Q: The target is the bacterial IS66 family insertion sequence element accessory protein TnpB: MNPLTSPDRILISRHPTDMRAGIQRLASIVSTDFGEDPQDGALYCFVSRDCLKMKMLRFDVNGWVLYYCYLAEGAFRWEHRPDYADPKLTFERRKLMWLLDGLDPESLQAPPPVTANIIL

The starting design is a 71-residue minibinder: DEDLRRLANLKQKILDTISEEFPGVAVEVRIDVDRKGDILALRITVRSPSLDYIEAVDNVIDDFEEEFQNQ

Modelled complex:
């Protein structure tokens, strides 16, 4: 099952995130900085300072889910905006899918045809 | 392809380690490739009722991540 097709809300941090800080720190950012409930079913997304790593945290009826993504080449096309007063951004699911594939989520161009062969 | 074989071995090491250390945790590891056969991404999904187990698994994945990035 594609975990990105379940959540109704997707929130992404505008701040660079230290991925070594641990998952409980990410949940604390949701509650303390975002003012949201980390168990509300939304997908909370975090991007490393160098844009090489993304972690996404969610709680659903079956428990906690952590999604981890690392691009083999290049960086996620994400711009950190810690200058904004609101530390979080509501994000459209299709834009998140583009971002996770290493594409520009703000592009109005048709995405290139990407057929990933999933190698287990 | 040497890079793909190395990542497949890394994937199996992650799965074996987590299965042995954290029996209540479900883990899926995917290596995505593009149409040319070039490696696009490593994607990991971890599911557990316990946030403590998620935290512990994340630490293990962080150790393997260094192996992925710098090896």
């Amino acid at each position: 099952m594609n975990p990105l097709t379940s959540p109704d809300r997707i929130l992404i941090s505008r701040h660079p995130t230290d991925m070594r800080a641990g998952i409980q720190r990410l949940a604390s950012i949701v509650s303390t900085d975002f003012g949201e409930d980390p168990q509300d079913g939304a997908l909370y997304c975090f991007v490393s300072r160098d844009c090489l790593k993304m972690k996404m945290l969610r709680f659903d009826v079956n428990g906690w889910v952590l999604y981890y993504c690392y691009l083999a080449e290049g960086a996620f096309r994400w711009e950190h905006r810690p200058d904004y007063a609101d530390p979080k951004l509501t994000f459209e699911r299709r834009k998140l899918m583009w971002l996770l594939d290493g594409l520009d989520p703000e592009s109005l161009q048709a995405p290139p045809p990407v057929t990933a062969n999933i190698i287990l | 392809d040497e890079d793909l074989r190395r990542l497949a071995n890394l994937k199996q090491k992650i799965l074996d380690t987590i299965s042995e250390e954290f029996p209540g945790v479900a883990v899926e590891v995917r290596i995505d490739v593009d149409r040319k056969g070039d490696i696009l991404a490593l994607r990991i999904t971890v599911r557990s009722p316990s946030l403590d187990y998620i935290e512990a698994v994340d630490n293990v994945i962080d150790d393997f991540e260094e192996e992925f990035q710098n090896q």

Where do they meet?

A: All structures and binding outcomes here are computed predictions rather than measurements. The binder's second strand pairs, backbone to backbone, with the target strand from Trp64 to Ala72. Its second helix lies across target Ile23, Trp64, Leu66, Tyr68 and Tyr70, with polar contacts to target Gln24, Lys53 and Lys55. Each trial changes the binder and is compared with the parent sequence, the best design so far.

Q: Is the variant with arginine in place of Asp3 and alanine in place of Asp58 worth pursuing for binding?

A: Yes, it is predicted to bind better, and it becomes the parent sequence. In the first helix, Asp3 has no steady contact, whereas Arg3 hydrogen-bonds to target Ala72 and forms a salt bridge with target Glu73. In the second helix, Ala58 gives up a salt bridge to target Lys55, stays against target Ile23 and gains target Tyr68. A small nonpolar residue may suit that hydrophobic patch, but neither change is tested alone.

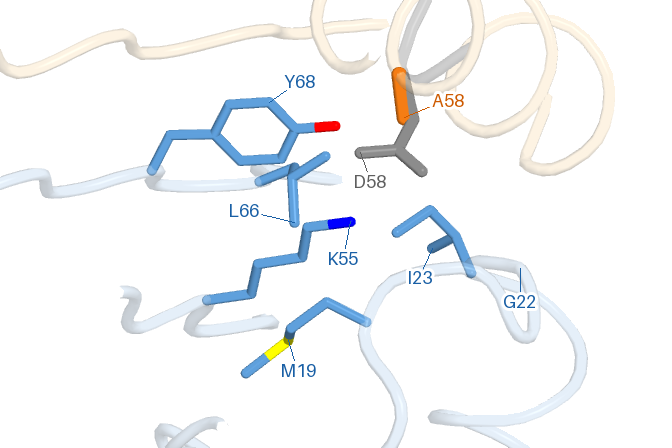
Alanine in place of Asp58 near target Ile23, Lys55 and Tyr68, with the old side chain gray, the new one orange and target residues blue. Only one of the repeated predictions is pictured each time, with dashes for its possible hydrogen bonds; some don't hold up in repeat predictions, and the text doesn't count them.

Q: Where does valine in place of Ile44 stand relative to the parent sequence?

A: About level in predicted binding, so Ile44 stays. The shorter valine loses side-chain contact with target Tyr68 but keeps the backbone hydrogen bond to it, suggesting that strand pairing matters more here.

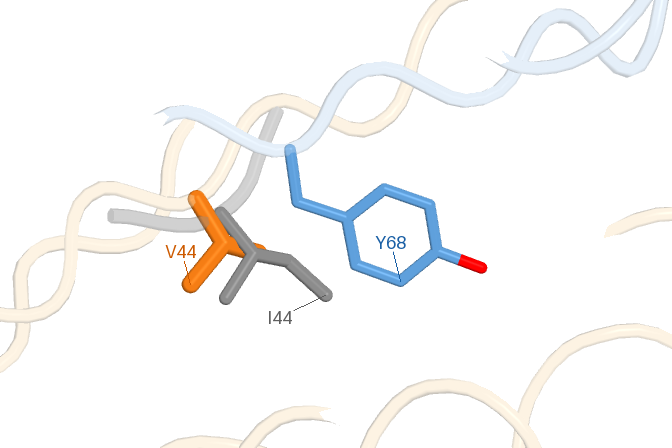
Valine in place of Ile44, beside target Tyr68.

Q: What are phenylalanine in place of Val46 and isoleucine in place of Phe68 likely to do to binding?

A: Diminish it, the prediction says, so neither is kept. Phe46 adds side-chain contact with target Leu66, while Ile68 holds target Tyr70 but loses target Leu71. Crowding on the strand or the missing ring on the helix could be responsible.

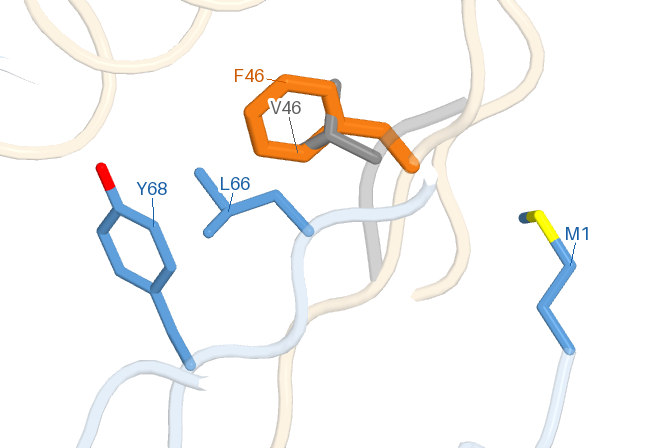
Phenylalanine in place of Val46, near target Leu66 and Tyr68.

Q: Describe how the variant with phenylalanine in place of Lys11 and glutamine in place of Ile31 binds.

A: It is predicted to bind more weakly than the parent sequence and is set aside. Position 11 has no steady target contact either way, and Gln31, on the first strand, only grazes target Asn117. Binder Arg3 loses its salt bridge, but contacts at the changed positions don't explain the result.

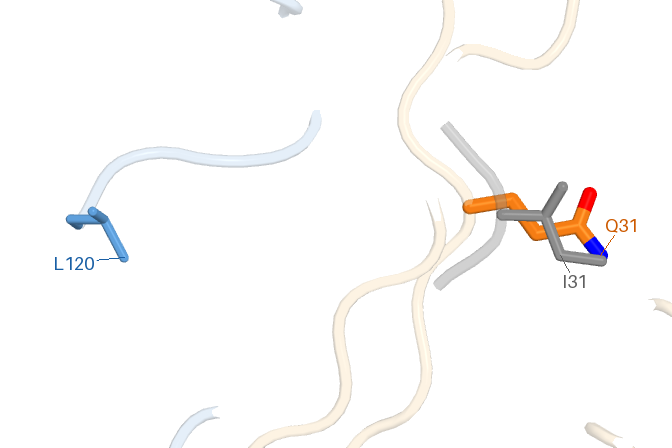
Glutamine in place of Ile31, with target Leu120.

Q: Is tyrosine in place of Ile31, with leucine in place of Ala58, worth pursuing?

A: No, its modelled binding is worse. Tyr31, like isoleucine, makes no lasting target contact. Leu58 reaches target Lys55 and Leu66 but loses alanine's packing and backbone hydrogen bond with target Tyr68. Leucine may be too bulky there, though the paired change leaves that uncertain.

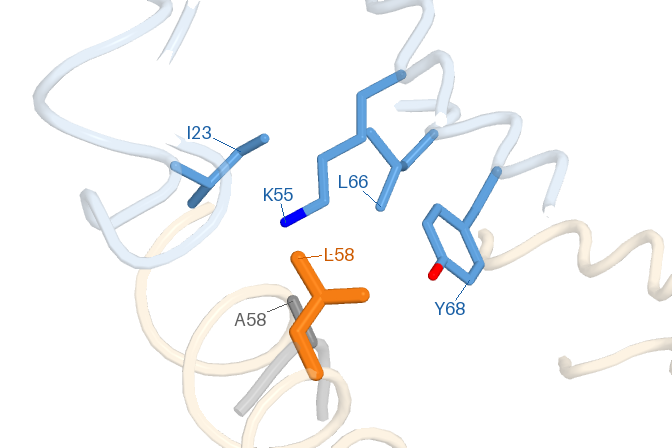
Leucine in place of Ala58, among target Ile23, Lys55, Leu66 and Tyr68.

Q: Where does arginine in place of Ile31 stand?

A: Roughly level with the parent sequence in the prediction, so it is not adopted. Neither side chain engages the target steadily, which suggests that position 31 contributes little directly to the interface.

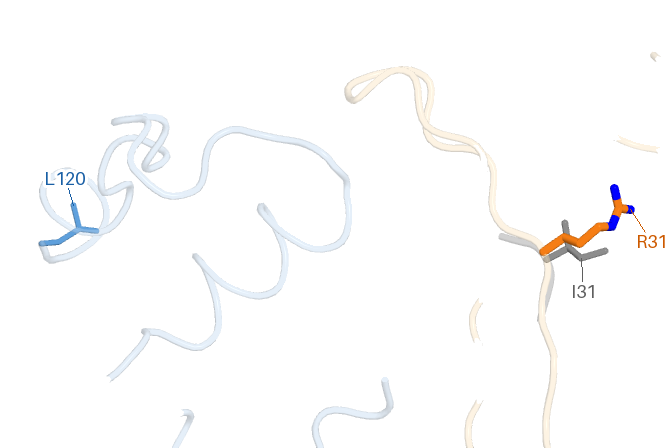
Arginine in place of Ile31, with target Leu120.

Q: What's tryptophan in place of Ile54 likely to do?

A: It is expected to diminish binding greatly, so Ile54 stays. Isoleucine nestles against target Ile23, Trp64 and Leu66. Tryptophan loses the contact with target Trp64, and nearby binder Asp52 loses its hydrogen bond to target Gln24. The large ring probably fits this hydrophobic cluster poorly and disturbs how the helix sits.

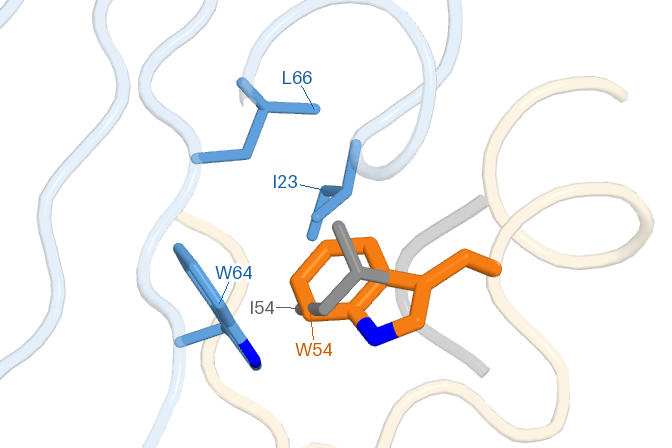
Tryptophan in place of Ile54, among target Ile23, Trp64 and Leu66.

Q: Describe binding with leucine in place of Val46 and aspartate in place of Glu65.

A: It is computed to be weaker than for the parent sequence, which stays. Leu46 adds contact with target Leu66, while binder Ile54 loses target Trp64. Asp65 preserves glutamate's salt bridge to target Lys53 and its contact with target Tyr70. This trial alone cannot separate the changes.

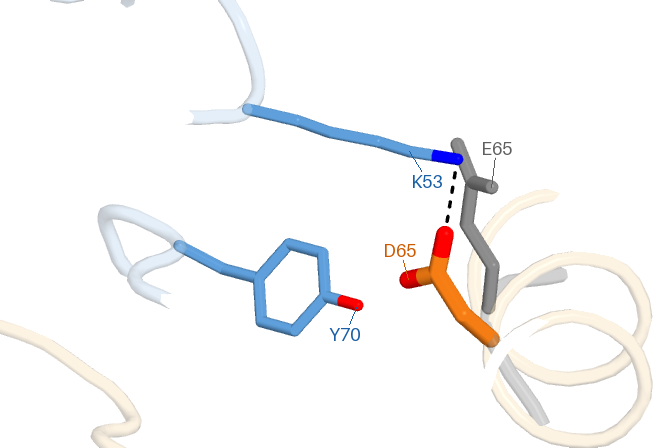
Aspartate in place of Glu65, beside target Lys53 and Tyr70.

Q: Is aspartate in place of Glu65 worth pursuing by itself?

A: Not for binding, which is predicted to be about unchanged. The shorter acid still pairs with target Lys53 and adds a hydrogen bond to target Tyr70. That points to binder Leu46 as the likely liability in the previous trial, consistent with crowding by phenylalanine at the same position.

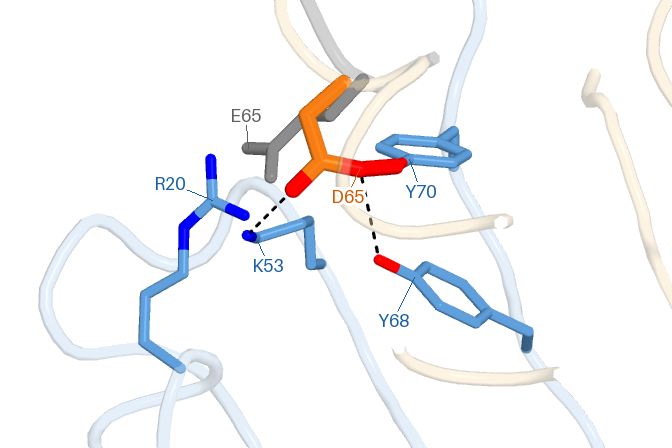
Aspartate in place of Glu65, with target Arg20, Lys53, Tyr68 and Tyr70.

Q: Where does methionine in place of Asp62 stand?

A: Behind the parent sequence in predicted binding, so Asp62 stays. Aspartate makes a salt bridge with target Lys55 and a hydrogen bond to target Tyr68. Methionine makes neither and rests against target Arg20, while binder Ala58 also loses its hold on target Tyr68. The carboxylate appears to anchor this part of the helix.

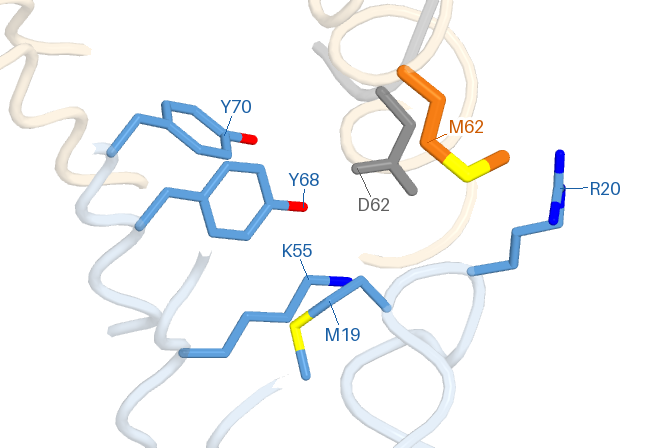
Methionine in place of Asp62, near target Arg20, Lys55 and Tyr68.

Q: What's leucine in place of Glu55 likely to do?

A: Diminish binding, according to the model, so it is dropped. Glu55 lies against target Gly22 and Gln24 and hydrogen-bonds to the latter's backbone. Leucine touches target Gly22 and Ile23, but its side chain cannot accept a hydrogen bond, which probably accounts for the loss.

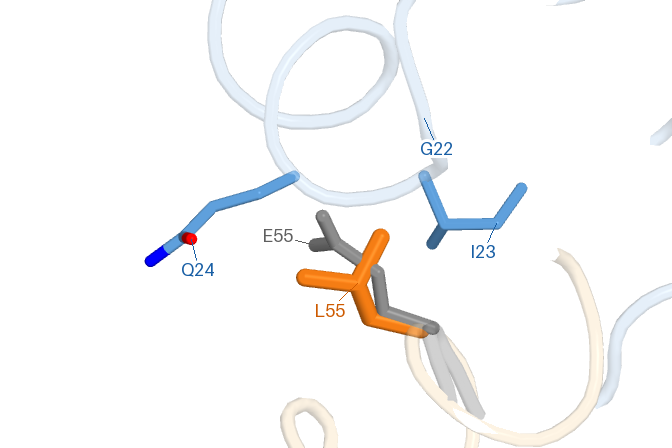
Leucine in place of Glu55, beside target Gly22, Ile23 and Gln24.

Q: Describe how the variant with valine in place of Ile39 and methionine in place of Glu55 binds.

A: More weakly than the parent sequence, as modelled, so neither change carries forward. In the binder's loop, Val39 keeps the contact with target Ala72. Met55 loses the hydrogen bond to target Gln24 and merely brushes target Ile23. Given the leucine result, position 55 is the likelier cause.

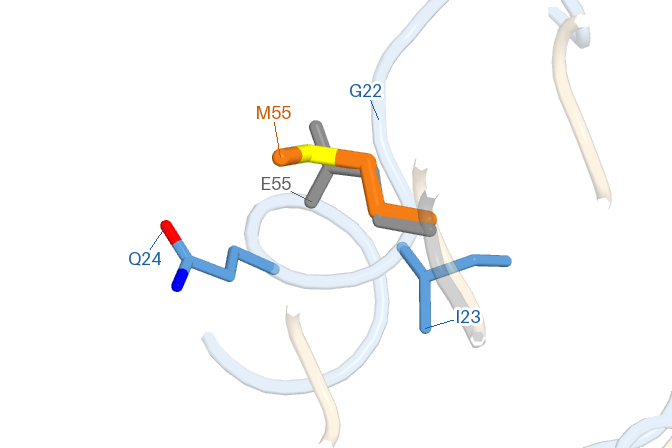
Methionine in place of Glu55, beside target Gly22, Ile23 and Gln24.

Q: Is alanine in place of Val46 worth pursuing?

A: Not for binding; the prediction is about the same, and Val46 stays. Both residues make the backbone hydrogen bond with target Leu66. Alongside the leucine and phenylalanine variants, this suggests that the position tolerates a smaller side chain more readily than a larger one.

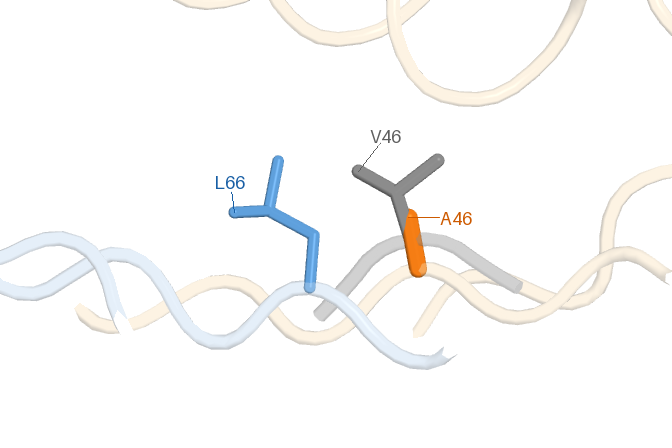
Alanine in place of Val46, beside target Leu66.

Q: Where does the variant with tyrosine in place of Leu40 and phenylalanine in place of Leu51 stand?

A: About level in computed binding, so the parent sequence stays. Tyr40 extends the backbone pairing to target Glu73 but loses target Asp101. Phe51 keeps target Gln24 and Trp64 and adds target Ile23 and Ala27. Binder Arg3, Ile39 and Ala41 each lose a contact, perhaps offsetting those gains.

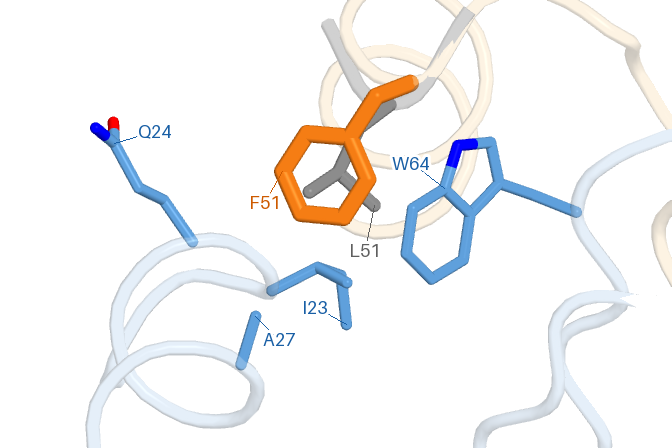
Phenylalanine in place of Leu51, among target Ile23, Gln24, Ala27 and Trp64.

Q: What's isoleucine in place of Glu65 likely to do?

A: It is predicted to enhance binding, and this variant becomes the parent sequence. Isoleucine gives up the salt bridge to target Lys53 and lies against target Tyr68 as well as Tyr70. Since aspartate keeps that bridge without benefit, covering the two aromatic rings with a nonpolar side chain seems more valuable than the charge pair.

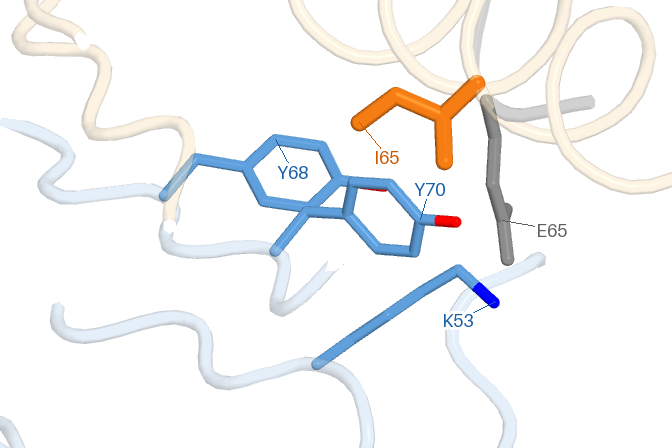
Isoleucine in place of Glu65, near target Lys53, Tyr68 and Tyr70.

Q: Describe binding with lysine in place of Ile39 and serine in place of Glu55.

A: The variant is expected to bind much as the new parent sequence does, so neither change is kept. Lys39 retains contact with target Leu71 and Asp101, adding a salt bridge and a hydrogen bond to the latter. Ser55 loses glutamate's bonds to the target backbone but still hydrogen-bonds to target Gln24. A small polar residue may suffice there, or the lysine may mask a loss.

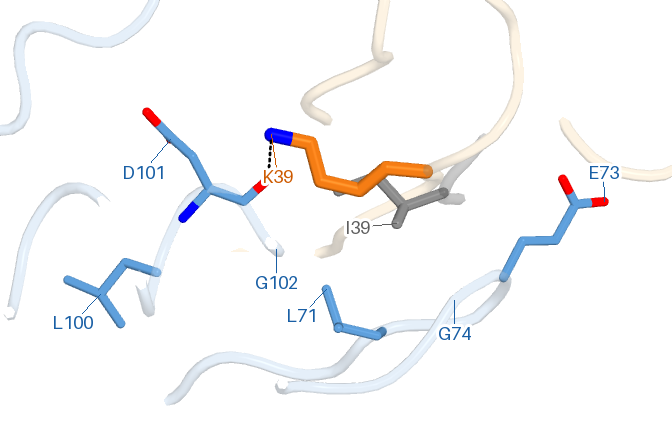
Lysine in place of Ile39, near target Leu71, Glu73 and Asp101.

Q: Which design ranks highest overall?

A: The one with arginine in place of Asp3, alanine in place of Asp58 and isoleucine in place of Glu65. It is predicted to bind far better than the start, with a confidently modelled interface.

Its sequence is: DERLRRLANLKQKILDTISEEFPGVAVEVRIDVDRKGDILALRITVRSPSLDYIEAVANVIDDFIEEFQNQ

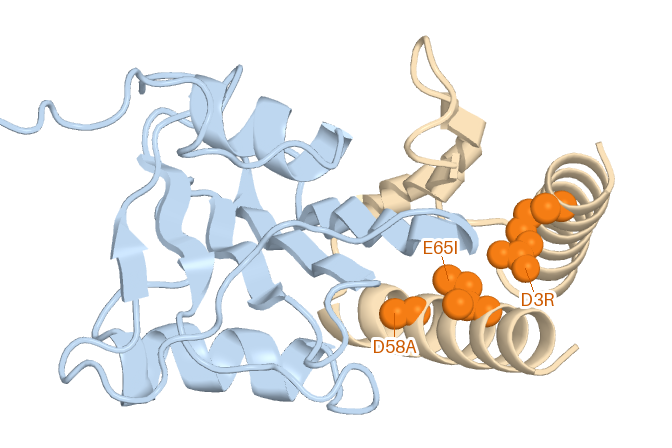
The whole final complex, with the target pale blue, the binder pale orange and the side chains that differ from the start as orange spheres.

Q: What does this target want from a binder?

A: The predictions favor a paired strand with a closely fitted helix beside it. Binder positions 40, 42, 44, 46 and 48 supply the backbone hydrogen bonds, with valine or alanine suiting 46. Binder Arg43 and Arg47 form salt bridges with target Asp101 and Asp60, though no trial tests them.

On the binder's helix, the predictions favor isoleucine at 54 for the hydrophobic cluster, isoleucine at 65 for the target's tyrosines, a hydrogen-bonding side chain at 55 and aspartate at 62. Alanine at 58 and arginine at 3 are favored as a pair. The changes to avoid are tryptophan at 54, nonpolar replacements at 55 and 62, and probably extra bulk at 46 and 58.